# A minibinder for a mycobacterial DUF732 protein, change by change

A methionine sits on a helix at the heart of this binding site, offering a flexible, greasy side chain for a partner to lean against. It belongs to the target, a DUF732 domain-containing protein from Mycobacteriaceae, and the partner is a 93-residue minibinder. All structures and binding outcomes here are computational predictions, presumably reasonable guesses but not measured results.

Target sequence: MLMSCVALTLIVAPSAHADSEDFVDYIASRGEATKGMEYEIIDLGQAICGMFQAGGTVDDVWDTLTQRNNAAWIVGSINYLCPDYLYLLD

Starting binder: SIKDGVKDRLEDIIDRLKEAGFPDSLVERFEDLLDKVDDGIDSGSPDAIEALKRTLAKLTVQVRIKKIFKPPSPNYDEIFEDIEEIFELLAQA

A model of the two together, with the target as the first chain:
Amino acid sequence: MLMSCVALTLIVAPSAHADSEDFVDYIASRGEATKGMEYEIIDLGQAICGMFQAGGTVDDVWDTLTQRNNAAWIVGSINYLCPDYLYLLD
Amino acid sequence: SIKDGVKDRLEDIIDRLKEAGFPDSLVERFEDLLDKVDDGIDSGSPDAIEALKRTLAKLTVQVRIKKIFKPPSPNYDEIFEDIEEIFELLAQA
């Protein structure tokens, strides 16, 4: 009895974007236009996370964004898409 | 080589950005990055590699911002596939 054979109940991880719907809702709640652009919003949020993954700072992202509410994009991306970077919001 | 792969992908991105009608200023930023690849990779410096990565990540955000208001194009998928491959190549440098 060496190991469980429950590997066949493979947990197909939920799409990593169960939080993507919450991200879009957050962005909308902060006054950004989101109707009909949900995929574009998720894509931008993920690209913001890509800047953090490449060693960018919050200031680097802020200076790159041209959004009406840059703070909402930064906070939303970190909280919903890449929470490993929560330490950058201190 | 890693340099040739990075440069070929950047050249493809530049061509596709032009074809899809992205602003000249954004195209020029990718051209500036292309001009830095040889020296950046040849330096042997981890800091130089990280600087290339940070620049590419920044430019990727700028492409995503401009794409929001553009009509669909097959160029976008190819641009982002090229960007992913460049990050993979730089991870090997």

The binder meets the target with its third helix. Binder Ala57, Lys58 and Val61 surround that methionine, target Met51, with Arg54 to one side, against target Ala54 and Gly55. Further along, binder Arg64 pairs with target Asp43, Ile65 meets target Leu44 and Leu65, and Ile68 reaches target Met37 and Glu40.

Every change below is to the binder. Each candidate is compared with the parent sequence, the best design up to that point.

## Arg54→Glu + Ala57→Val

With Arg54→Glu + Ala57→Val in place, the binder appears to underperform the parent sequence badly in the model. No reliable bound arrangement emerges. The glutamate reverses the charge beside target Ala54 and Gly55, while valine adds branched bulk where alanine meets target Met51. Either could be responsible.

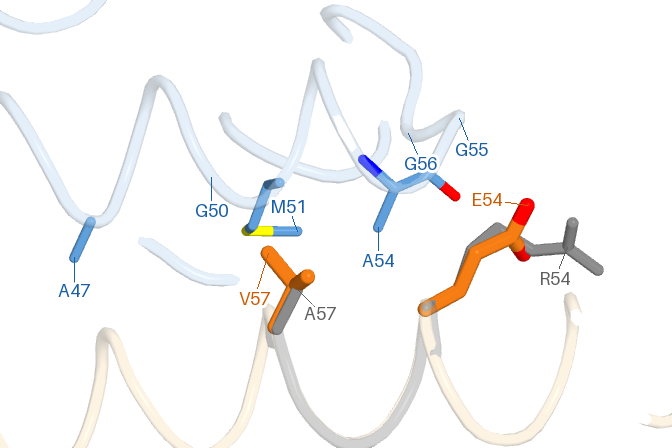
Arg54→Glu + Ala57→Val laid onto the parent's pose near target Met51, Ala54 and Gly55, with old side chains gray, new ones orange and target residues blue. Only one of the repeated predictions is pictured each time, with dashes for its possible hydrogen bonds; the discussion ignores those that don't recur across predictions.

## Lys58→Gln + Arg64→Pro

Lys58→Gln + Arg64→Pro renders the binder far less potent in predicted binding. The model cannot settle on a complex. Glutamine shortens and neutralizes the side chain lying across target Met51 and Thr64. Proline replaces the arginine touching target Asp43 and Leu44 and, lacking a backbone NH, tends to disrupt helices. That makes it a suspect, though the pair cannot be separated.

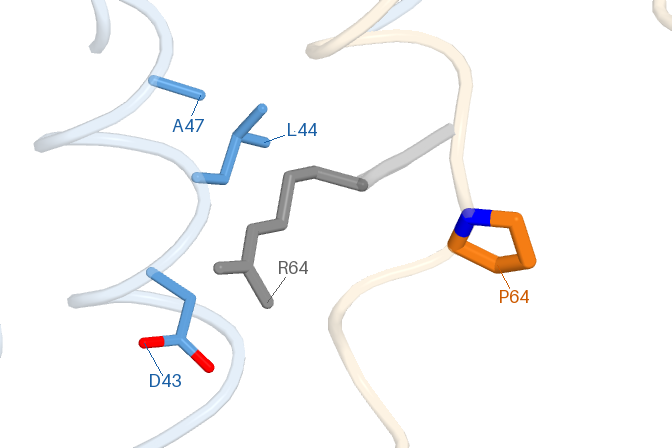
Arg64→Pro laid onto the parent's pose beside target Asp43, Leu44 and Ala47.

## Phe69→Leu

On trying Phe69→Leu, binding drops sharply, per the model. Binder Phe69 lies in the loop after the third helix and has no consistent contact with the target, yet the candidate cannot be placed with confidence. The contacts do not explain this; perhaps the ring supports the binder's own fold.

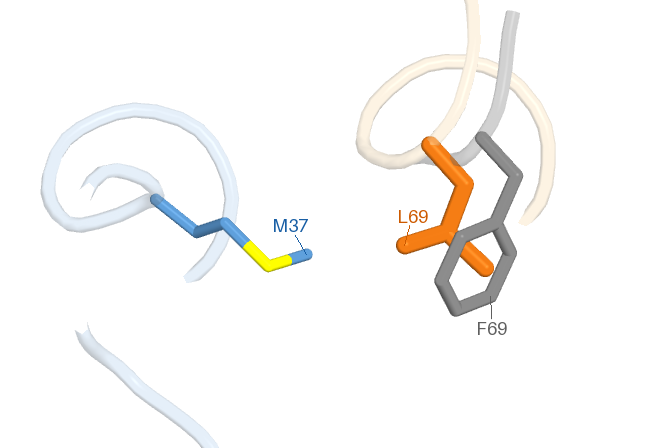
Phe69→Leu laid onto the parent's pose near target Met37.

## Lys58→His

As a variant of the parent sequence, Lys58→His is predicted to be a much weaker binder. Lysine's long side chain rests against target Met51 and Thr64, whereas histidine yields no dependable complex. A short, rigid ring presumably cannot follow the path of a flexible chain.

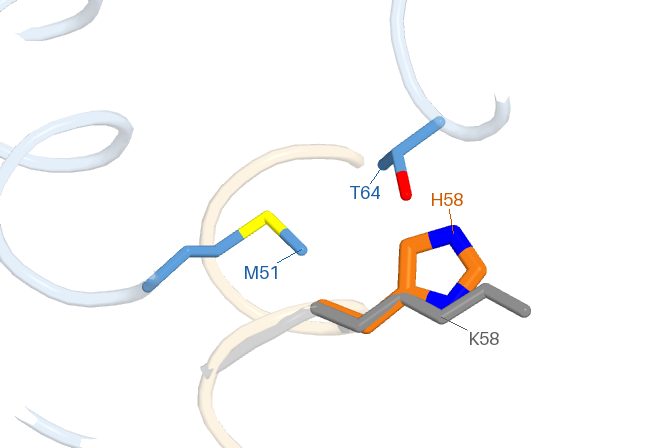
Lys58→His laid onto the parent's pose beside target Met51 and Thr64.

## Ile65→Met + Ile68→Phe

With Ile65→Met + Ile68→Phe in place, the modelled binder appears to outbind the parent sequence by a wide margin. Binder Met65 keeps isoleucine's partners, target Leu44 and Leu65. Binder Phe68 retains target Met37 and Glu40 and adds Ala33, Ile41, Leu44 and Trp73.

The broad ring seems to fill a largely hydrophobic recess that isoleucine only skims, and burying such surface generally favors association. The new contacts point to Phe68, but neither change is tested alone. Both enter the parent sequence.

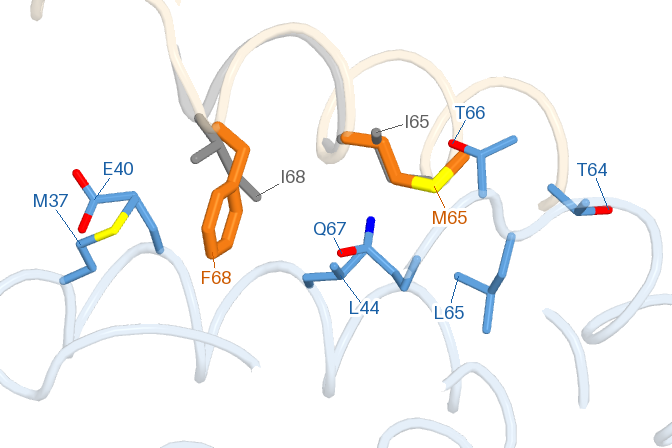
Ile65→Met + Ile68→Phe beside target Met37, Glu40, Leu44 and Leu65.

## Ala57→Ile + Phe68→Tyr

Ala57→Ile + Phe68→Tyr renders the binder much less potent, by prediction. No convincing complex forms. Isoleucine may crowd target Met51, while tyrosine brings a hydroxyl toward the recess around target Ile41 and Trp73. Burying a polar group without a hydrogen-bond partner is costly, so both changes are plausible causes.

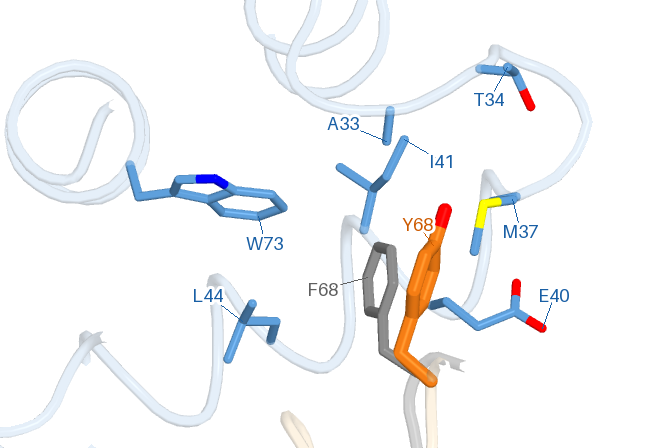
Phe68→Tyr laid onto the parent's pose among target Ala33, Met37, Ile41 and Trp73.

## Ala57→Ser + Lys58→Gln

With Ala57→Ser + Lys58→Gln, modelled binding falls steeply. Both new residues still touch target Met51, and binder Phe69 picks up target Met37, but Gln58 loses lysine's contact with target Thr64. That loss, or serine's hydroxyl beside a greasy methionine, may account for the decline.

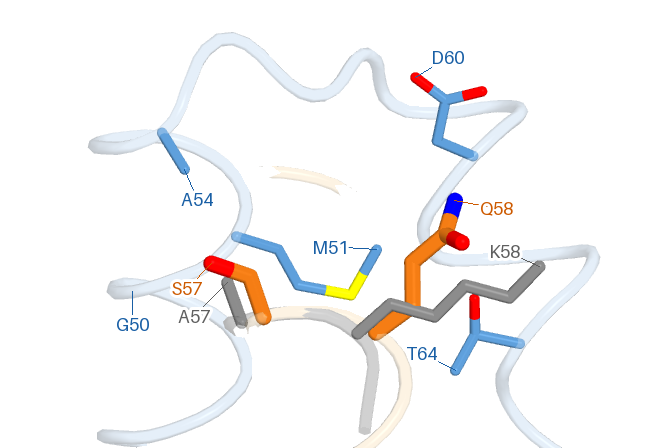
Ala57→Ser + Lys58→Gln near target Met51, Asp60 and Thr64.

## Lys53→Val + Val61→Met

The Lys53→Val + Val61→Met variant is expected to bind far more weakly than the parent sequence. Its placement on the target becomes uncertain. Binder Lys53 only grazes target Ala54, whereas Val61 nestles among target Ala47, Met51 and Thr64. A longer methionine may overfill that central space, although valine at 53, a poorer helix former than lysine, could also contribute.

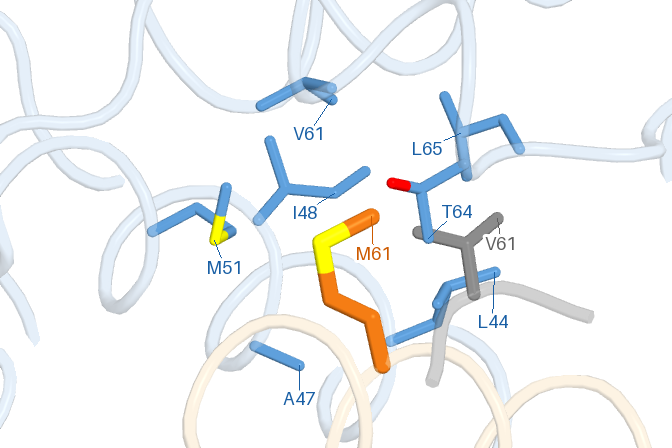
Val61→Met among target Ala47, Ile48, Met51 and Thr64.

## Lys58→Leu

Carrying Lys58→Leu, the binder appears in the model to fall far short of the parent sequence. Leucine might seem a natural partner for target Met51 and Thr64, yet no trustworthy complex results. Histidine and glutamine also appear in poorer candidates, suggesting that this position needs lysine's reach, its positive charge, or both.

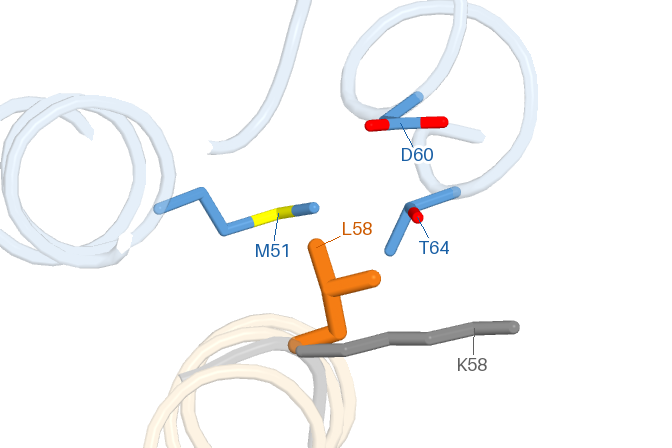
Lys58→Leu laid onto the parent's pose near target Met51, Asp60 and Thr64.

## Ala57→Asp

Ala57→Asp makes the binder far less potent in the prediction. Alanine's methyl group sits against target Met51; with aspartate, the model finds no secure fit. The carboxylate would probably have to shed water against a nonpolar surface. Every replacement tried here is larger or more polar than alanine, consistent with a tight, greasy spot, though only aspartate is tested alone.

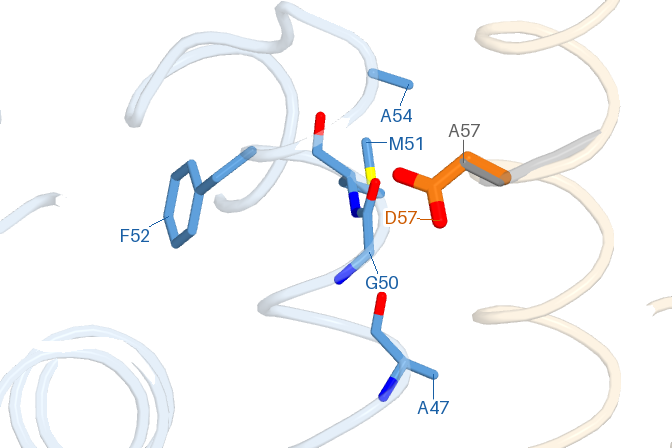
Ala57→Asp laid onto the parent's pose beside target Gly50, Met51 and Ala54.

## Val61→Tyr + Met65→Ile

On trying Val61→Tyr + Met65→Ile, predicted binding drops a long way. The binder shifts on the target. Tyr61 keeps target Ala47 and Met51 but trades Thr64 for Gly50, while Ile65 adds target Ala47, Ile48 and Thr64 to its leucine partners. Binder Lys58 gains a salt bridge to target Asp60, and Gln62 touches target Met51 and hydrogen-bonds to Thr64.

Meanwhile, binder Ala57 leaves target Met51, and Arg64 leaves target Asp43 and Leu44. The bulky tyrosine may be levering the helix out of position, though the return to isoleucine could matter too. New contacts need not compensate for displaced ones.

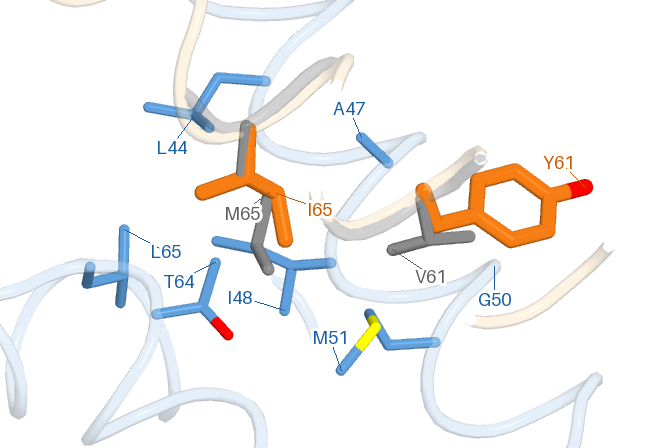
Val61→Tyr + Met65→Ile, with the old binder laid onto the new pose near target Leu44, Ala47, Met51 and Thr64.

## Arg64→His

As a variant of the parent sequence, Arg64→His is a stronger binder in the prediction. Histidine gives up the salt bridge to target Asp43 but still touches Asp43 and Leu44, and adds Ala47. A compact ring may sit more neatly against this target helix, and exposed salt bridges often contribute little because water competes for both charges. His64 joins the parent sequence.

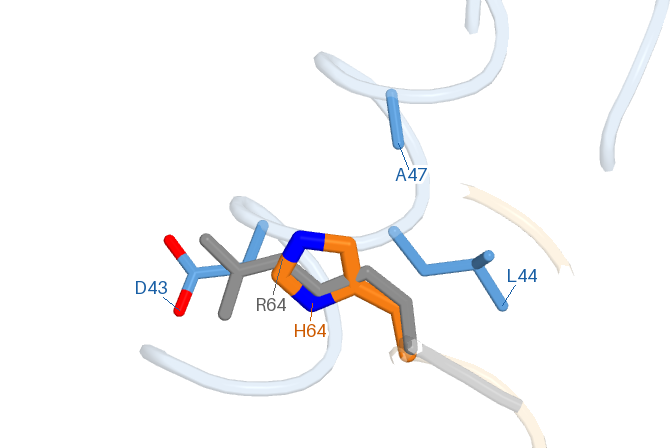
Arg64→His beside target Asp43, Leu44 and Ala47.

## Lys67→Asn

With Lys67→Asn in place, the binder is predicted to underperform the parent sequence. Lysine brushes target Glu40 and Asp43, whereas asparagine makes no lasting contact. The likely cost is a lost attraction to this acidic edge, perhaps compounded by asparagine's weaker preference for helices.

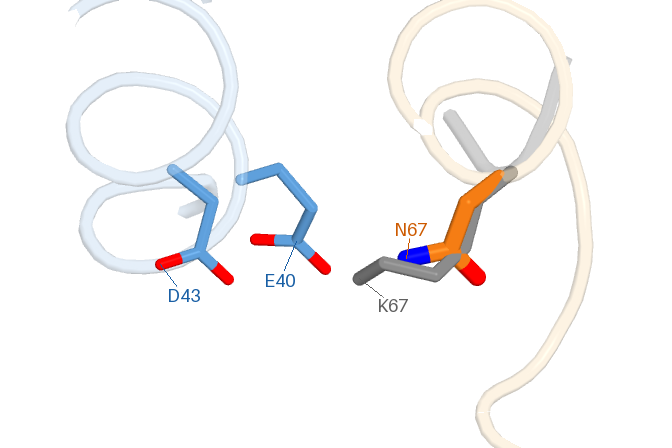
Lys67→Asn near target Glu40 and Asp43.

## Val61→Pro + Phe68→Gln

Val61→Pro + Phe68→Gln leaves the binder much less potent, as computed. No credible complex remains. Proline threatens the helix where valine meets target Ala47, Ile48, Met51 and Thr64, and polar glutamine replaces the ring against target Met37, Ile41 and Trp73. Either disturbance might suffice.

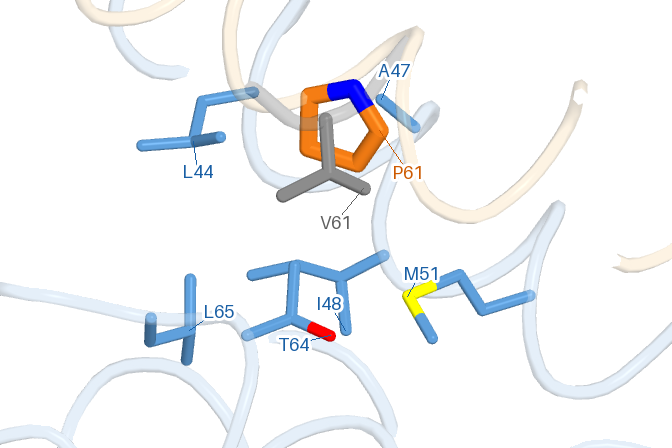
Val61→Pro laid onto the parent's pose among target Ala47, Ile48, Met51 and Thr64.

## His64→Trp

With His64→Trp, binding plunges, per the model. Histidine fits against target Asp43, Leu44 and Ala47, but tryptophan gives no well-defined complex. Since long, flexible arginine is tolerated here, the trouble is probably the width and rigidity of the double ring.

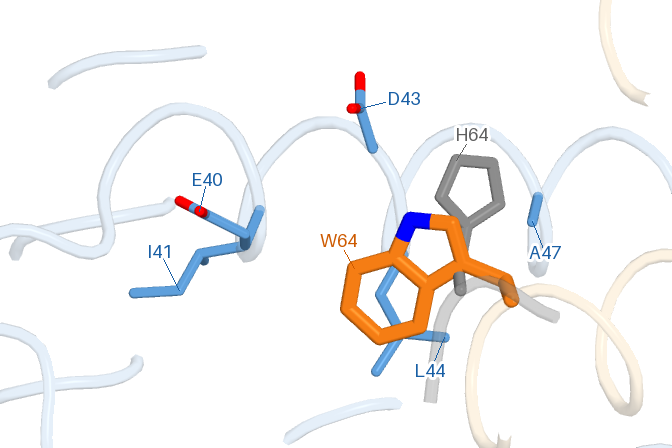
His64→Trp beside target Asp43, Leu44 and Ala47.

## Glu50→Gln + Arg54→Lys

The Glu50→Gln + Arg54→Lys variant is predicted to bind more strongly than the parent sequence. Binder Glu50 only skirts target Ala54, but glutamine, whose amide can donate a hydrogen bond, makes one to that residue's backbone. Binder Lys54 keeps arginine's contact with target Ala54, regains Gly55 and forms a salt bridge with Asp60. Either interaction could explain the gain, and both changes are kept.

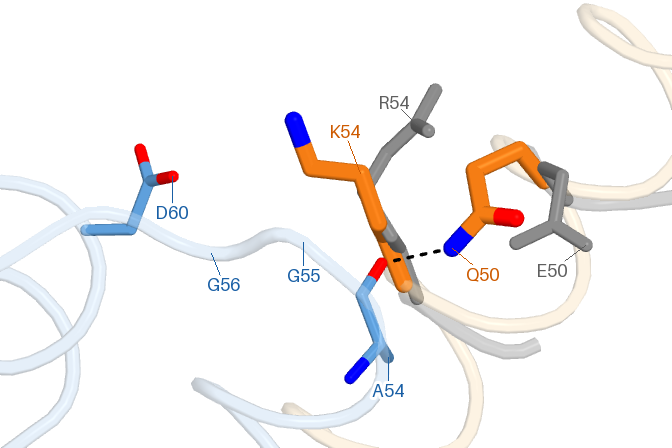
Glu50→Gln + Arg54→Lys near target Ala54, Gly55 and Asp60.

## What this target wants from a binder

The best design overall carries Glu50→Gln + Arg54→Lys + Arg64→His + Ile65→Met + Ile68→Phe. Its interface is confidently modelled, and it is predicted to bind far better than the starting binder.

Final binder: SIKDGVKDRLEDIIDRLKEAGFPDSLVERFEDLLDKVDDGIDSGSPDAIQALKKTLAKLTVQVHMKKFFKPPSPNYDEIFEDIEEIFELLAQA

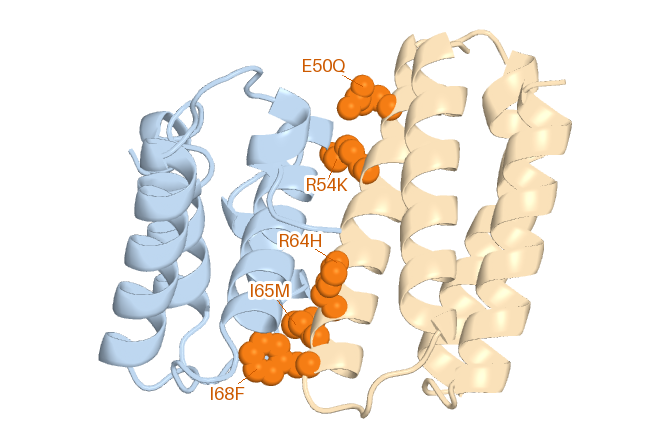
The whole final complex, with the target pale blue, the binder pale orange and side chains that differ from the start as orange spheres.

The predictions favor an unbroken helix with small nonpolar residues at its center: binder Ala57 against target Met51, and Val61 among target Ala47, Ile48, Met51 and Thr64. Beside them, binder Lys58 spans target Met51 and Thr64, and Gln62 also touches that threonine.

Toward the helix's end, they favor a compact ring at binder 64 and larger hydrophobic residues beyond it: Met65 against target Leu44 and Leu65, Phe68 in the recess by target Ile41 and Trp73, and Phe69 beside target Met37. At the edges, they favor a hydrogen-bond donor at binder 50 for the target Ala54 backbone, and lysines at 54 and 67 near the target's acidic residues.

The predictions argue against aspartate at binder 57, histidine or leucine at 58, tryptophan at 64, asparagine at 67 and leucine at 69. Extra bulk at 57 or 61, negative charge at 54, polar groups at 68 and prolines within the helix also look unfavorable, though that evidence comes only from paired changes.